Interviewer: What chemical problem does this site on a TIR domain-containing protein from Desulfosporosinus pose?

Designer: Its surface mixes greasy and aromatic side chains with charged ones, so a helical minibinder has to displace water without stranding polar groups. Every structure and outcome here reflects a computer model's view of the interface, not an experiment.

Interviewer: The target sequence is: MKKIFISHSSEDKEMCDAFVDVLEQLGIPEADILYTSSARHGVPGDEDIFEYLNKHIKQRLNVFYMLSNNYFKNIHCINEMRAAWRAQNEYSIYILPNLNYAMKGLNSKKGYNLTSAMELTNLKDRITKMYNTSIPENKWEEVKNKFLEVVLR

The starting binder is: NEEAKEEVEEALQMFEANFVKRLVKLIFKMFRKLDEQGDDSQEGFRKIAEIANKAMDAPGKLVRKTREEAYKLIEAEAEAAAQ

The predicted pose of the binder on its target:
Amino acid sequence: MKKIFISHSSEDKEMCDAFVDVLEQLGIPEADILYTSSARHGVPGDEDIFEYLNKHIKQRLNVFYMLSNNYFKNIHCINEMRAAWRAQNEYSIYILPNLNYAMKGLNSKKGYNLTSAMELTNLKDRITKMYNTSIPENKWEEVKNKFLEVVLR
Amino acid sequence: NEEAKEEVEEALQMFEANFVKRLVKLIFKMFRKLDEQGDDSQEGFRKIAEIANKAMDAPGKLVRKTREEAYKLIEAEAEAAAQ
Repeated sequence: MKKIFISHSSEDKEMCDAFVDVLEQLGIPEADILYTSSARHGVPGDEDIFEYLNKHIKQRLNVFYMLSNNYFKNIHCINEMRAAWRAQNEYSIYILPNLNYAMKGLNSKKGYNLTSAMELTNLKDRITKMYNTSIPENKWEEVKNKFLEVVLR
Repeated sequence: NEEAKEEVEEALQMFEANFVKRLVKLIFKMFRKLDEQGDDSQEGFRKIAEIANKAMDAPGKLVRKTREEAYKLIEAEAEAAAQ
């Protein structure tokens, strides 16, 4: 299974922390999620982080872009995007609520609006299928609602 | 043609719903352009970042302008398909 790299702006740390918790509750091991906000804030140069990860992790990553206004205004985030694009990593797009306008759901394998309960359930179905995990329905509702409390506030 | 016009409006609604996904693809095309020109400079990269940031600051204007340009492209494709 490919490791997940959370490409995000540190200004979105609270929402991204909640999203990473969702991934762990869906059964993704902590060691398979590369989330560097507190430890690697403002990664220097685009080739440093992906060269380091590629050298120590002999396989391509599954890059999760946590997109927001904060993301697109942060040159280091765009730098990560270029490095991931050059390495031909697989990717998915996750829309945080602090974009300037509400978009209708993307309802696709590569793009999710994280403020939509329906799209969160579609994401759960995809992630559990992709990583061969499962979650009881009553637990999923609890995890989903807790996440929505964070991102809708 | 009314049916073609309806398809254009459906495409524009789909475009609005997928704006961020399309913006990411546009950014990737600009990265490819830099690489094709051998441009490893920080200036070209910074211009792409500015374009991405500006695109997120004026989504209403971008949607309207894209609608106008999409009509022109659809007309050109319809003309080419008739050949």

Each mutant is compared with the template, the best design so far. Take E16M, N18Y and F19V in binder helix 1. Glu16 grazes target Met103, while Asn18 and Phe19 have no regular partner. Is binding better afterward, or not?

Designer: Predicted to be better, yes, and this becomes the template. Met16 rests against target Met103, positions 18 and 19 stay unengaged, and binder Arg67 gains a hydrogen bond to the backbone of target Ala102. A nonpolar neighbor plausibly suits methionine better than a carboxylate does, but no substitution is isolated.

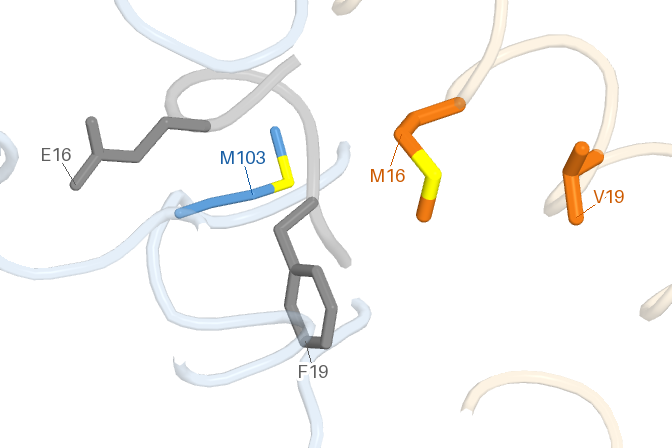
E16M and F19V with target Met103, showing old side chains in gray, new ones in orange and the target in blue. Only one of the repeated predictions is pictured each time, with dashes for its possible hydrogen bonds; some don't hold up in repeat predictions, and the text doesn't count them.

Interviewer: Glu2, in binder helix 1, makes no lasting contact. Claim: the E2Q mutant binds better than the template. Agree or disagree?

Designer: Disagree; it's predicted to be about equal, so the template stays. Gln2 finds no partner either, probably leaving the lost charge irrelevant.

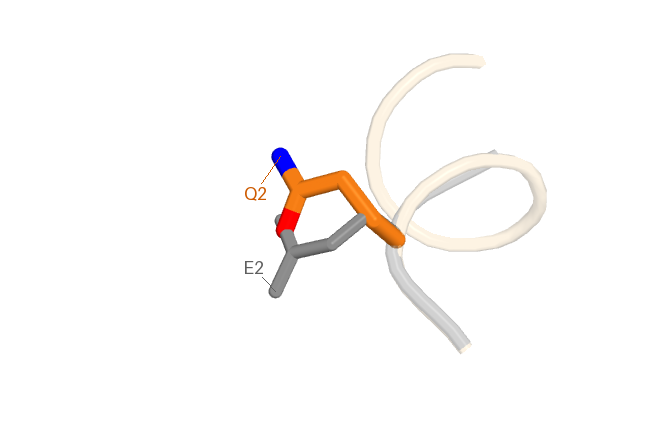
E2Q, with no target residue near enough to draw.

Interviewer: In binder helix 1, Phe31 lies against target Ile78, Met81, Arg82 and Trp85. Binder Arg32 and Asp35 also touch that tryptophan, and Asp35 forms salt bridges with target Arg82 and Arg86. How would F31A, R32F and D35I change the interaction?

Designer: They would weaken it greatly, by prediction, and are dropped. The binder can't be placed reliably. Losing the ring and losing the salt bridges are both plausible causes.

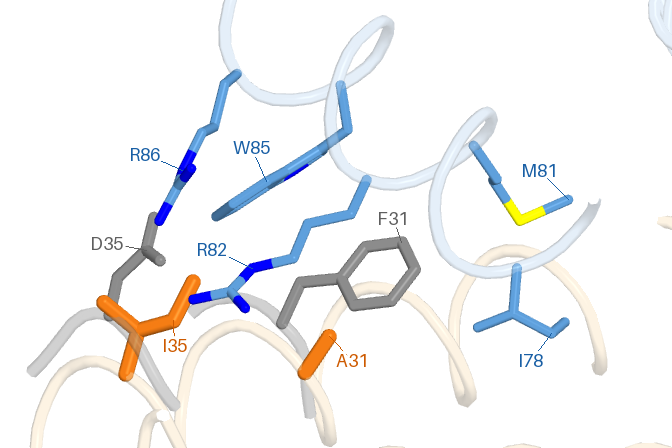
D35I and F31A with target Ile78, Met81, Arg82, Trp85 and Arg86.

Interviewer: Arg64, in binder helix 2, just brushes target Asn100. Would R64P be worth keeping for binding?

Designer: No, predicted binding declines sharply, and no dependable arrangement emerges. So faint a contact hardly explains that. Proline lacks the backbone hydrogen a helix needs, so it probably disrupts the binder's fold.

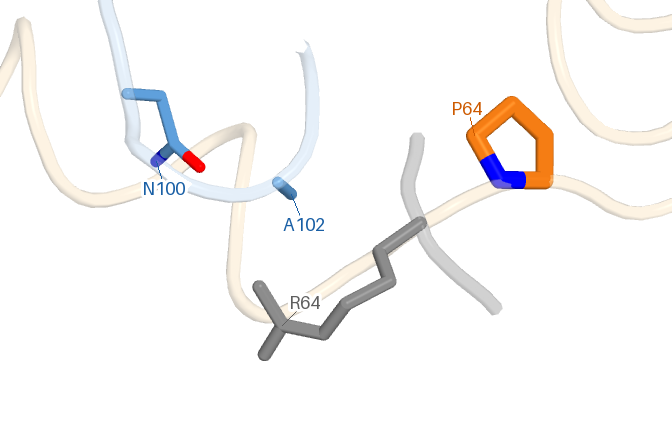
R64P with target Asn100 and Ala102.

Interviewer: Consider V20M and F31N in helix 1, with K61S in helix 2. Val20 touches target Ile95, Phe31 covers the patch around target Met81, and Lys61 is unengaged. True or false: this mutant binds less tightly than the template.

Designer: True, far less tightly in the prediction, with no trustworthy placement, so it's discarded. A small polar asparagine may be a poor replacement for the ring, though methionine could also crowd position 20.

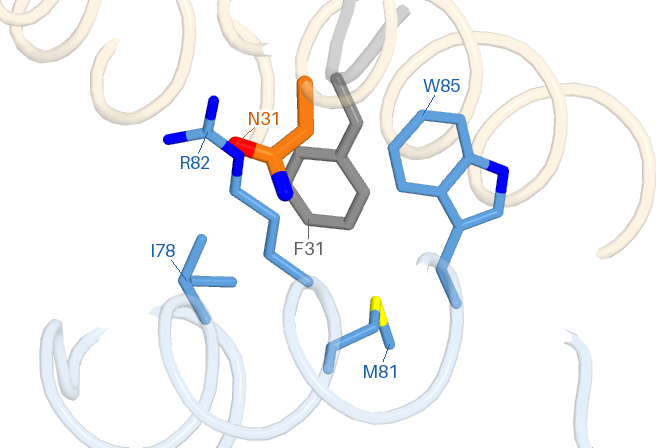
F31N with target Ile78, Met81, Arg82 and Trp85.

Interviewer: Binder Glu9 and Val20, in helix 1, touch target Tyr112 and Ile95 respectively. Binder Ile48, in helix 2, meets target Ile78. Is binding better after E9K, V20I and I48E, or not?

Designer: It's predicted to be worse, so the template stands. Ile20 adds target Leu99, but Lys9 and Glu48 lose their partners. Those losses may outweigh the gain, particularly with a charge replacing a greasy contact.

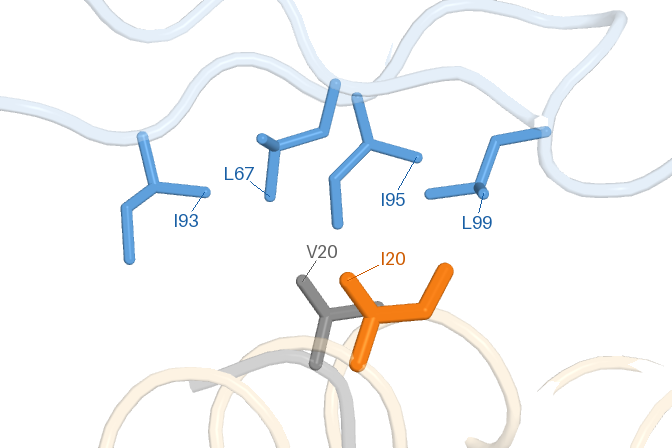
V20I with target Leu67, Ile93, Ile95 and Leu99.

Interviewer: In binder helix 1, Glu6 has no regular partner and Phe28 meets target Met81, Trp85 and Tyr91. In helix 2, Met56 touches target Leu99. Claim: E6N, F28V and M56Q make a better binder. Agree or disagree?

Designer: Disagree; modelled binding is much worse, and none is kept. The complex is too uncertain to read. Shrinking Phe28 and making position 56 polar could each cost hydrophobic contact.

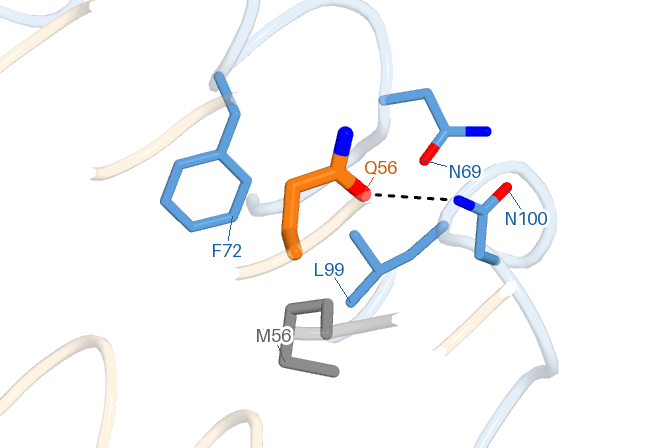
M56Q with target Asn69, Phe72, Leu99 and Asn100.

Interviewer: Binder Lys5 in helix 1 and Tyr71 in helix 2 skim target Tyr112. Binder Asn53, in helix 2, touches target Phe72 and Lys73 and hydrogen bonds to the former's backbone. How would K5E, N53Q and Y71E change the interaction?

Designer: Little change is predicted, so the template stays. Gln53 retains only target Lys73, and neither new glutamate engages. The lost contacts appear dispensable here.

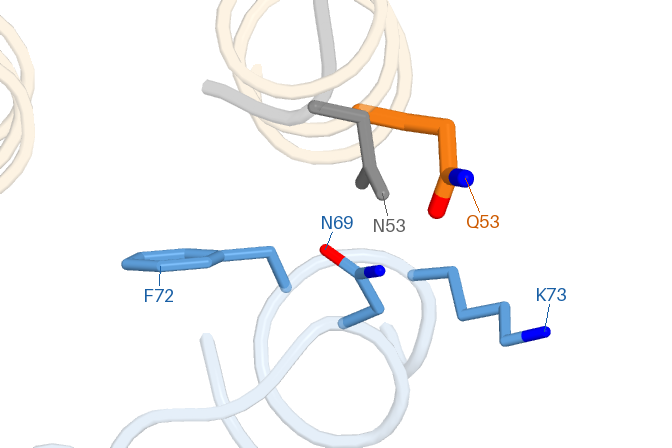
N53Q with target Asn69, Phe72 and Lys73.

Interviewer: Ala49, in binder helix 2, scarcely reaches target Phe72 and Ile78. Would A49I be worth keeping?

Designer: Not especially; computed binding barely changes, and alanine stays. Ile49 reaches target Lys73, Ile75 and Ile78, so added contact doesn't guarantee a benefit.

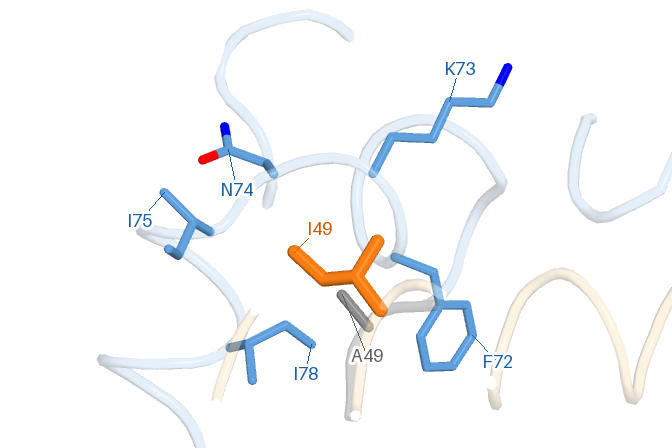
A49I with target Phe72, Lys73, Ile75 and Ile78.

Interviewer: Back in helix 1, binder Met16 leans on target Met103. True or false: the M16F mutant binds less tightly.

Designer: False; it's predicted to bind more tightly and becomes the template. Phe16 spans target Ile95, Leu99, Asn100, Met103 and Tyr112, suggesting that a broad ring fills this largely nonpolar patch better. Elsewhere, binder Val20 gains target Leu99, while binder Leu23 and Ile27 lose target Phe72.

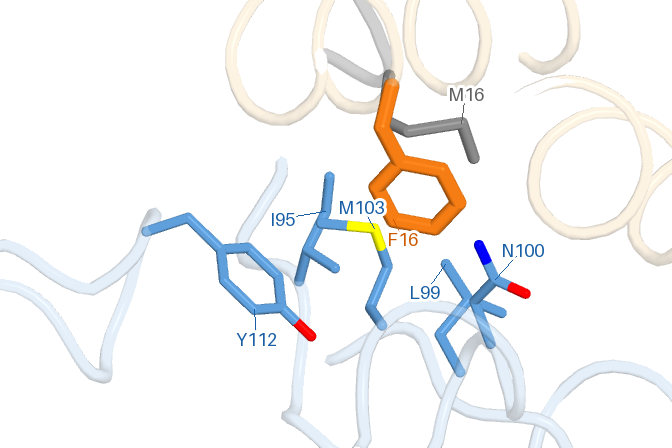
M16F with target Ile95, Leu99, Asn100, Met103 and Tyr112.

Interviewer: Phe45, in binder helix 2, contacts target Ile75, Ile78, Asn79 and Arg82. Is binding better after F45I, or not?

Designer: Not better; about unchanged in the model, so Phe45 stays. Isoleucine keeps those partners except Arg82, which binder Leu34 picks up. A smaller hydrophobic side chain seems sufficient.

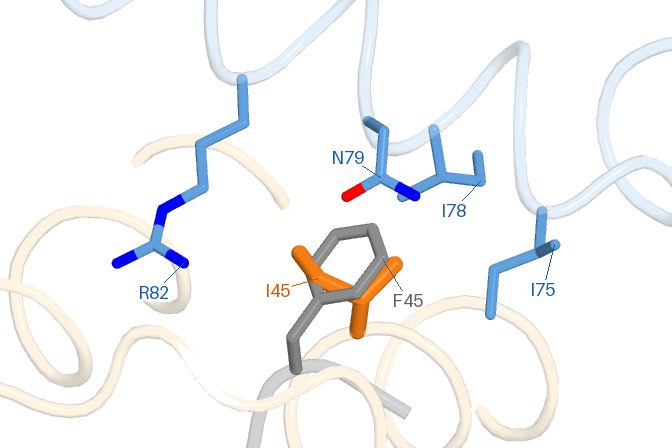
F45I with target Ile75, Ile78, Asn79 and Arg82.

Interviewer: Binder Ala17, in helix 1, grazes target Ile95 and Asn113. In helix 2, Ala49 now touches target Ile75 and Ile78, and binder Pro59 is unengaged. Claim: A17R, A49I and P59A improve binding. Agree or disagree?

Designer: Agree, predicted binding is better, and all three enter the template. Arg17 hydrogen bonds to target Asn113 and forms a salt bridge with target Glu119. Ile49 adds target Lys73. Ala59 has no partner, but removing proline may steady the helix. Any of these could contribute.

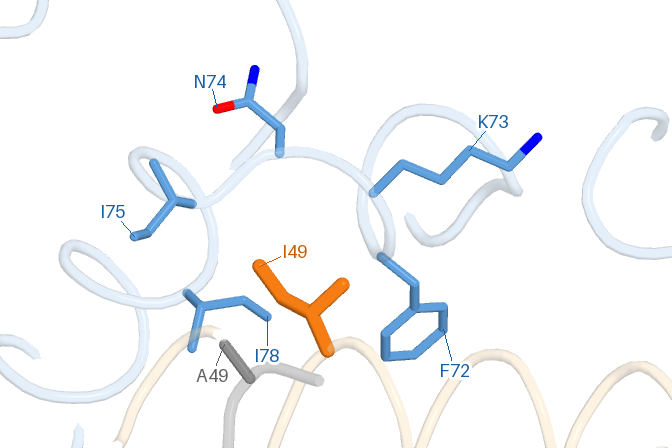
A49I with target Phe72, Lys73, Asn74, Ile75 and Ile78.

Interviewer: Binder Phe45 still meets target Ile75, Ile78, Asn79 and Arg82. How would F45I change the interaction on this template?

Designer: It's predicted to strengthen it, and is carried forward. Ile45 again gives up only Arg82, while binder Gln42 gains a hydrogen bond to target Asn79. Perhaps the smaller residue fits better with binder Ile49 now one helical turn away. A substitution's value can depend on its background.

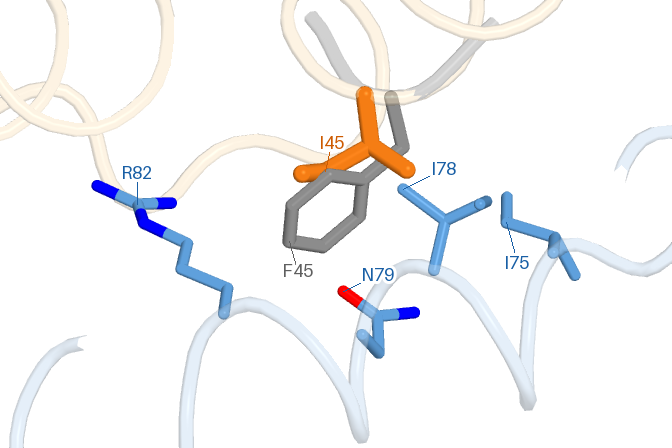
F45I beside target Ile75, Ile78, Asn79 and Arg82.

Interviewer: Next door, binder Arg46 brushes target Ile75. Would R46K be worth keeping?

Designer: Not especially; expected binding hardly moves, so arginine stays. Lys46 settles against that isoleucine, but binder Phe16 and Val63 lose target Met103. The swap preserves charge, and the contact shifts may cancel.

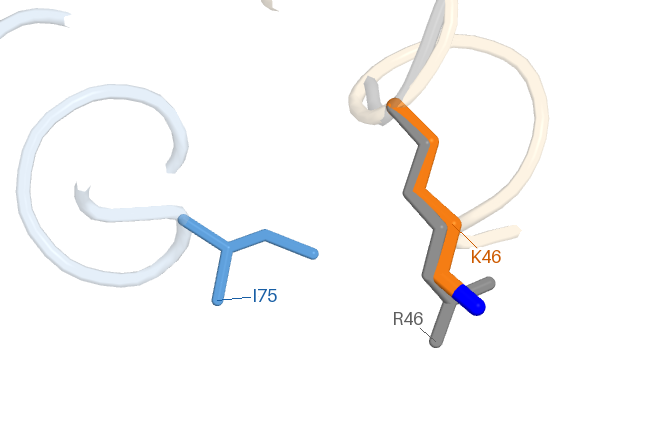
R46K with target Ile75.

Interviewer: Glu9, in binder helix 1, now lies against target loop residues Asn107 and Ser108. True or false: the E9I mutant binds less tightly.

Designer: False; predicted binding is roughly equal, and the template holds. Ile9 touches target Leu106 instead, apparently an even trade along the loop.

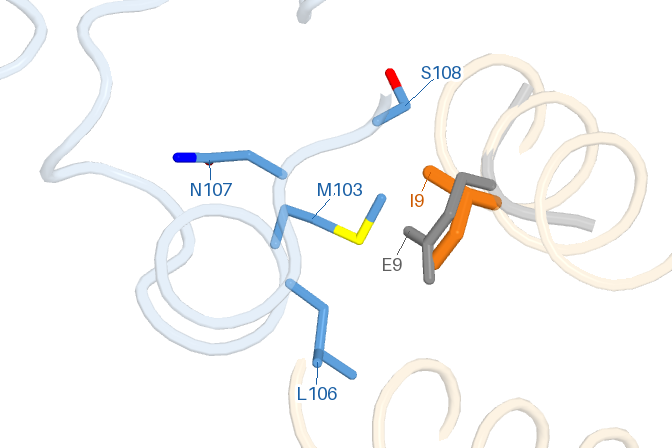
E9I with target Met103, Leu106, Asn107 and Ser108.

Interviewer: In helix 1, binder Arg17 touches target Ile95 as well as bonding with Asn113 and Glu119. Is binding better after R17K, or not?

Designer: Not better; essentially unchanged by prediction, so arginine remains. Lysine keeps the Ile95 contact and the salt bridge but loses the hydrogen bond. A long, positive side chain may be enough.

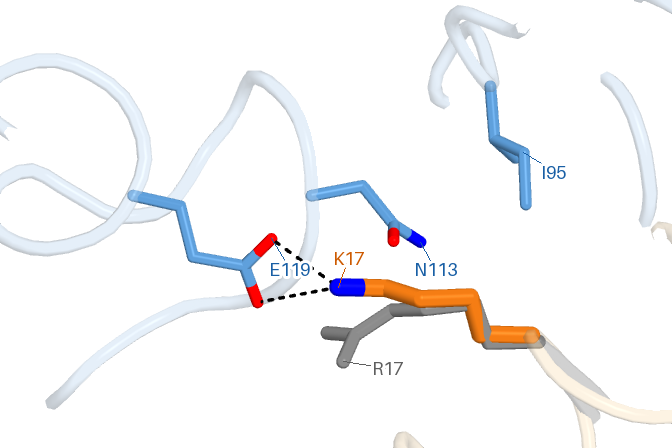
R17K with target Ile95, Asn113 and Glu119.

Interviewer: In binder helix 1, Lys21 skims target Ile93, and Phe31 covers target Ile78, Met81, Arg82 and Trp85. In helix 2, Gly60 grazes target Asn100 and Ala102. Claim: K21N, F31Y and G60Y give a better binder. Agree or disagree?

Designer: Disagree; it's modelled to bind worse and is set aside. Tyr31 keeps those partners and adds hydrogen bonds to the backbone of target Ile78 and Arg82. Tyr60 meets target Asn100, and Asn21 remains marginal. However, binder Glu10, Gln13 and Arg17 lose links to target Lys110, Tyr112 and Asn113 respectively. Added bulk may shift the binder, though no single substitution can be blamed.

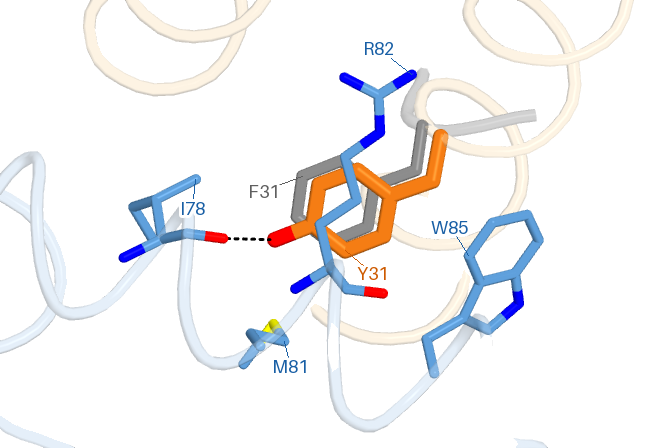
F31Y with target Ile78, Met81, Arg82 and Trp85.

Interviewer: In binder helix 1, Glu9 touches target Asn107 and Ser108, Gln13 touches target Tyr112, and Phe16 meets target Leu99, Asn100 and Met103. How would E9D, Q13V and F16M change the interaction?

Designer: They likely wouldn't, by prediction, so the template stays. Met16 loses target Leu99, but Val13 spreads across target Met103, Leu106, Ser108, Gly111 and Tyr112, and Asp9 hydrogen bonds to the backbone of target Asn107. These gains may offset losing the ring.

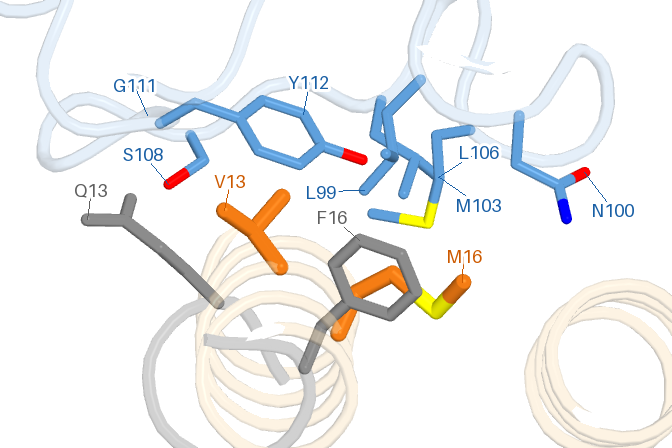
Q13V and F16M with target Leu99, Met103, Leu106 and Tyr112.

Interviewer: Which design ranks highest overall?

Designer: The one carrying E16F, A17R, N18Y, F19V, F45I, A49I and P59A. It's predicted to bind far better than the start, with a confidently modelled interface.

Its sequence is: NEEAKEEVEEALQMFFRYVVKRLVKLIFKMFRKLDEQGDDSQEGIRKIIEIANKAMDAAGKLVRKTREEAYKLIEAEAEAAAQ

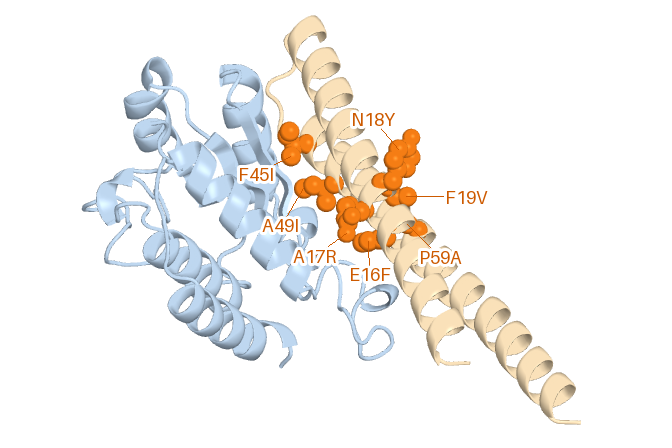
The final complex, with the target pale blue, the binder pale orange and side chains that differ from the start as orange spheres.

Interviewer: So what does this target want from a binder?

Designer: The predictions favor a hydrophobic stripe along helix 1. The clearest evidence is for phenylalanine at binder position 16, against target Leu99 and Met103. Binder Val20, Leu23, Val24 and Ile27 continue the stripe to Phe28 and Phe31, which cover target Met81 and Trp85. Those rings look important, although they change only alongside other substitutions. Helix 2 supplies Ile45 and Ile49 against target Ile75 and Ile78, a pairing favored in combination, and Met56 against target Leu99.

Around that core, the favored design matches charges: binder Asp35 and Asp40 face target Arg82 and Arg86, binder Glu10 faces target Lys110, and arginine or lysine at 17 suits target Glu119. The predictions argue against proline within helix 2 and, less directly, against shrinking the rings at 28 and 31, making hydrophobic contact positions polar, or adding bulk that costs contacts elsewhere.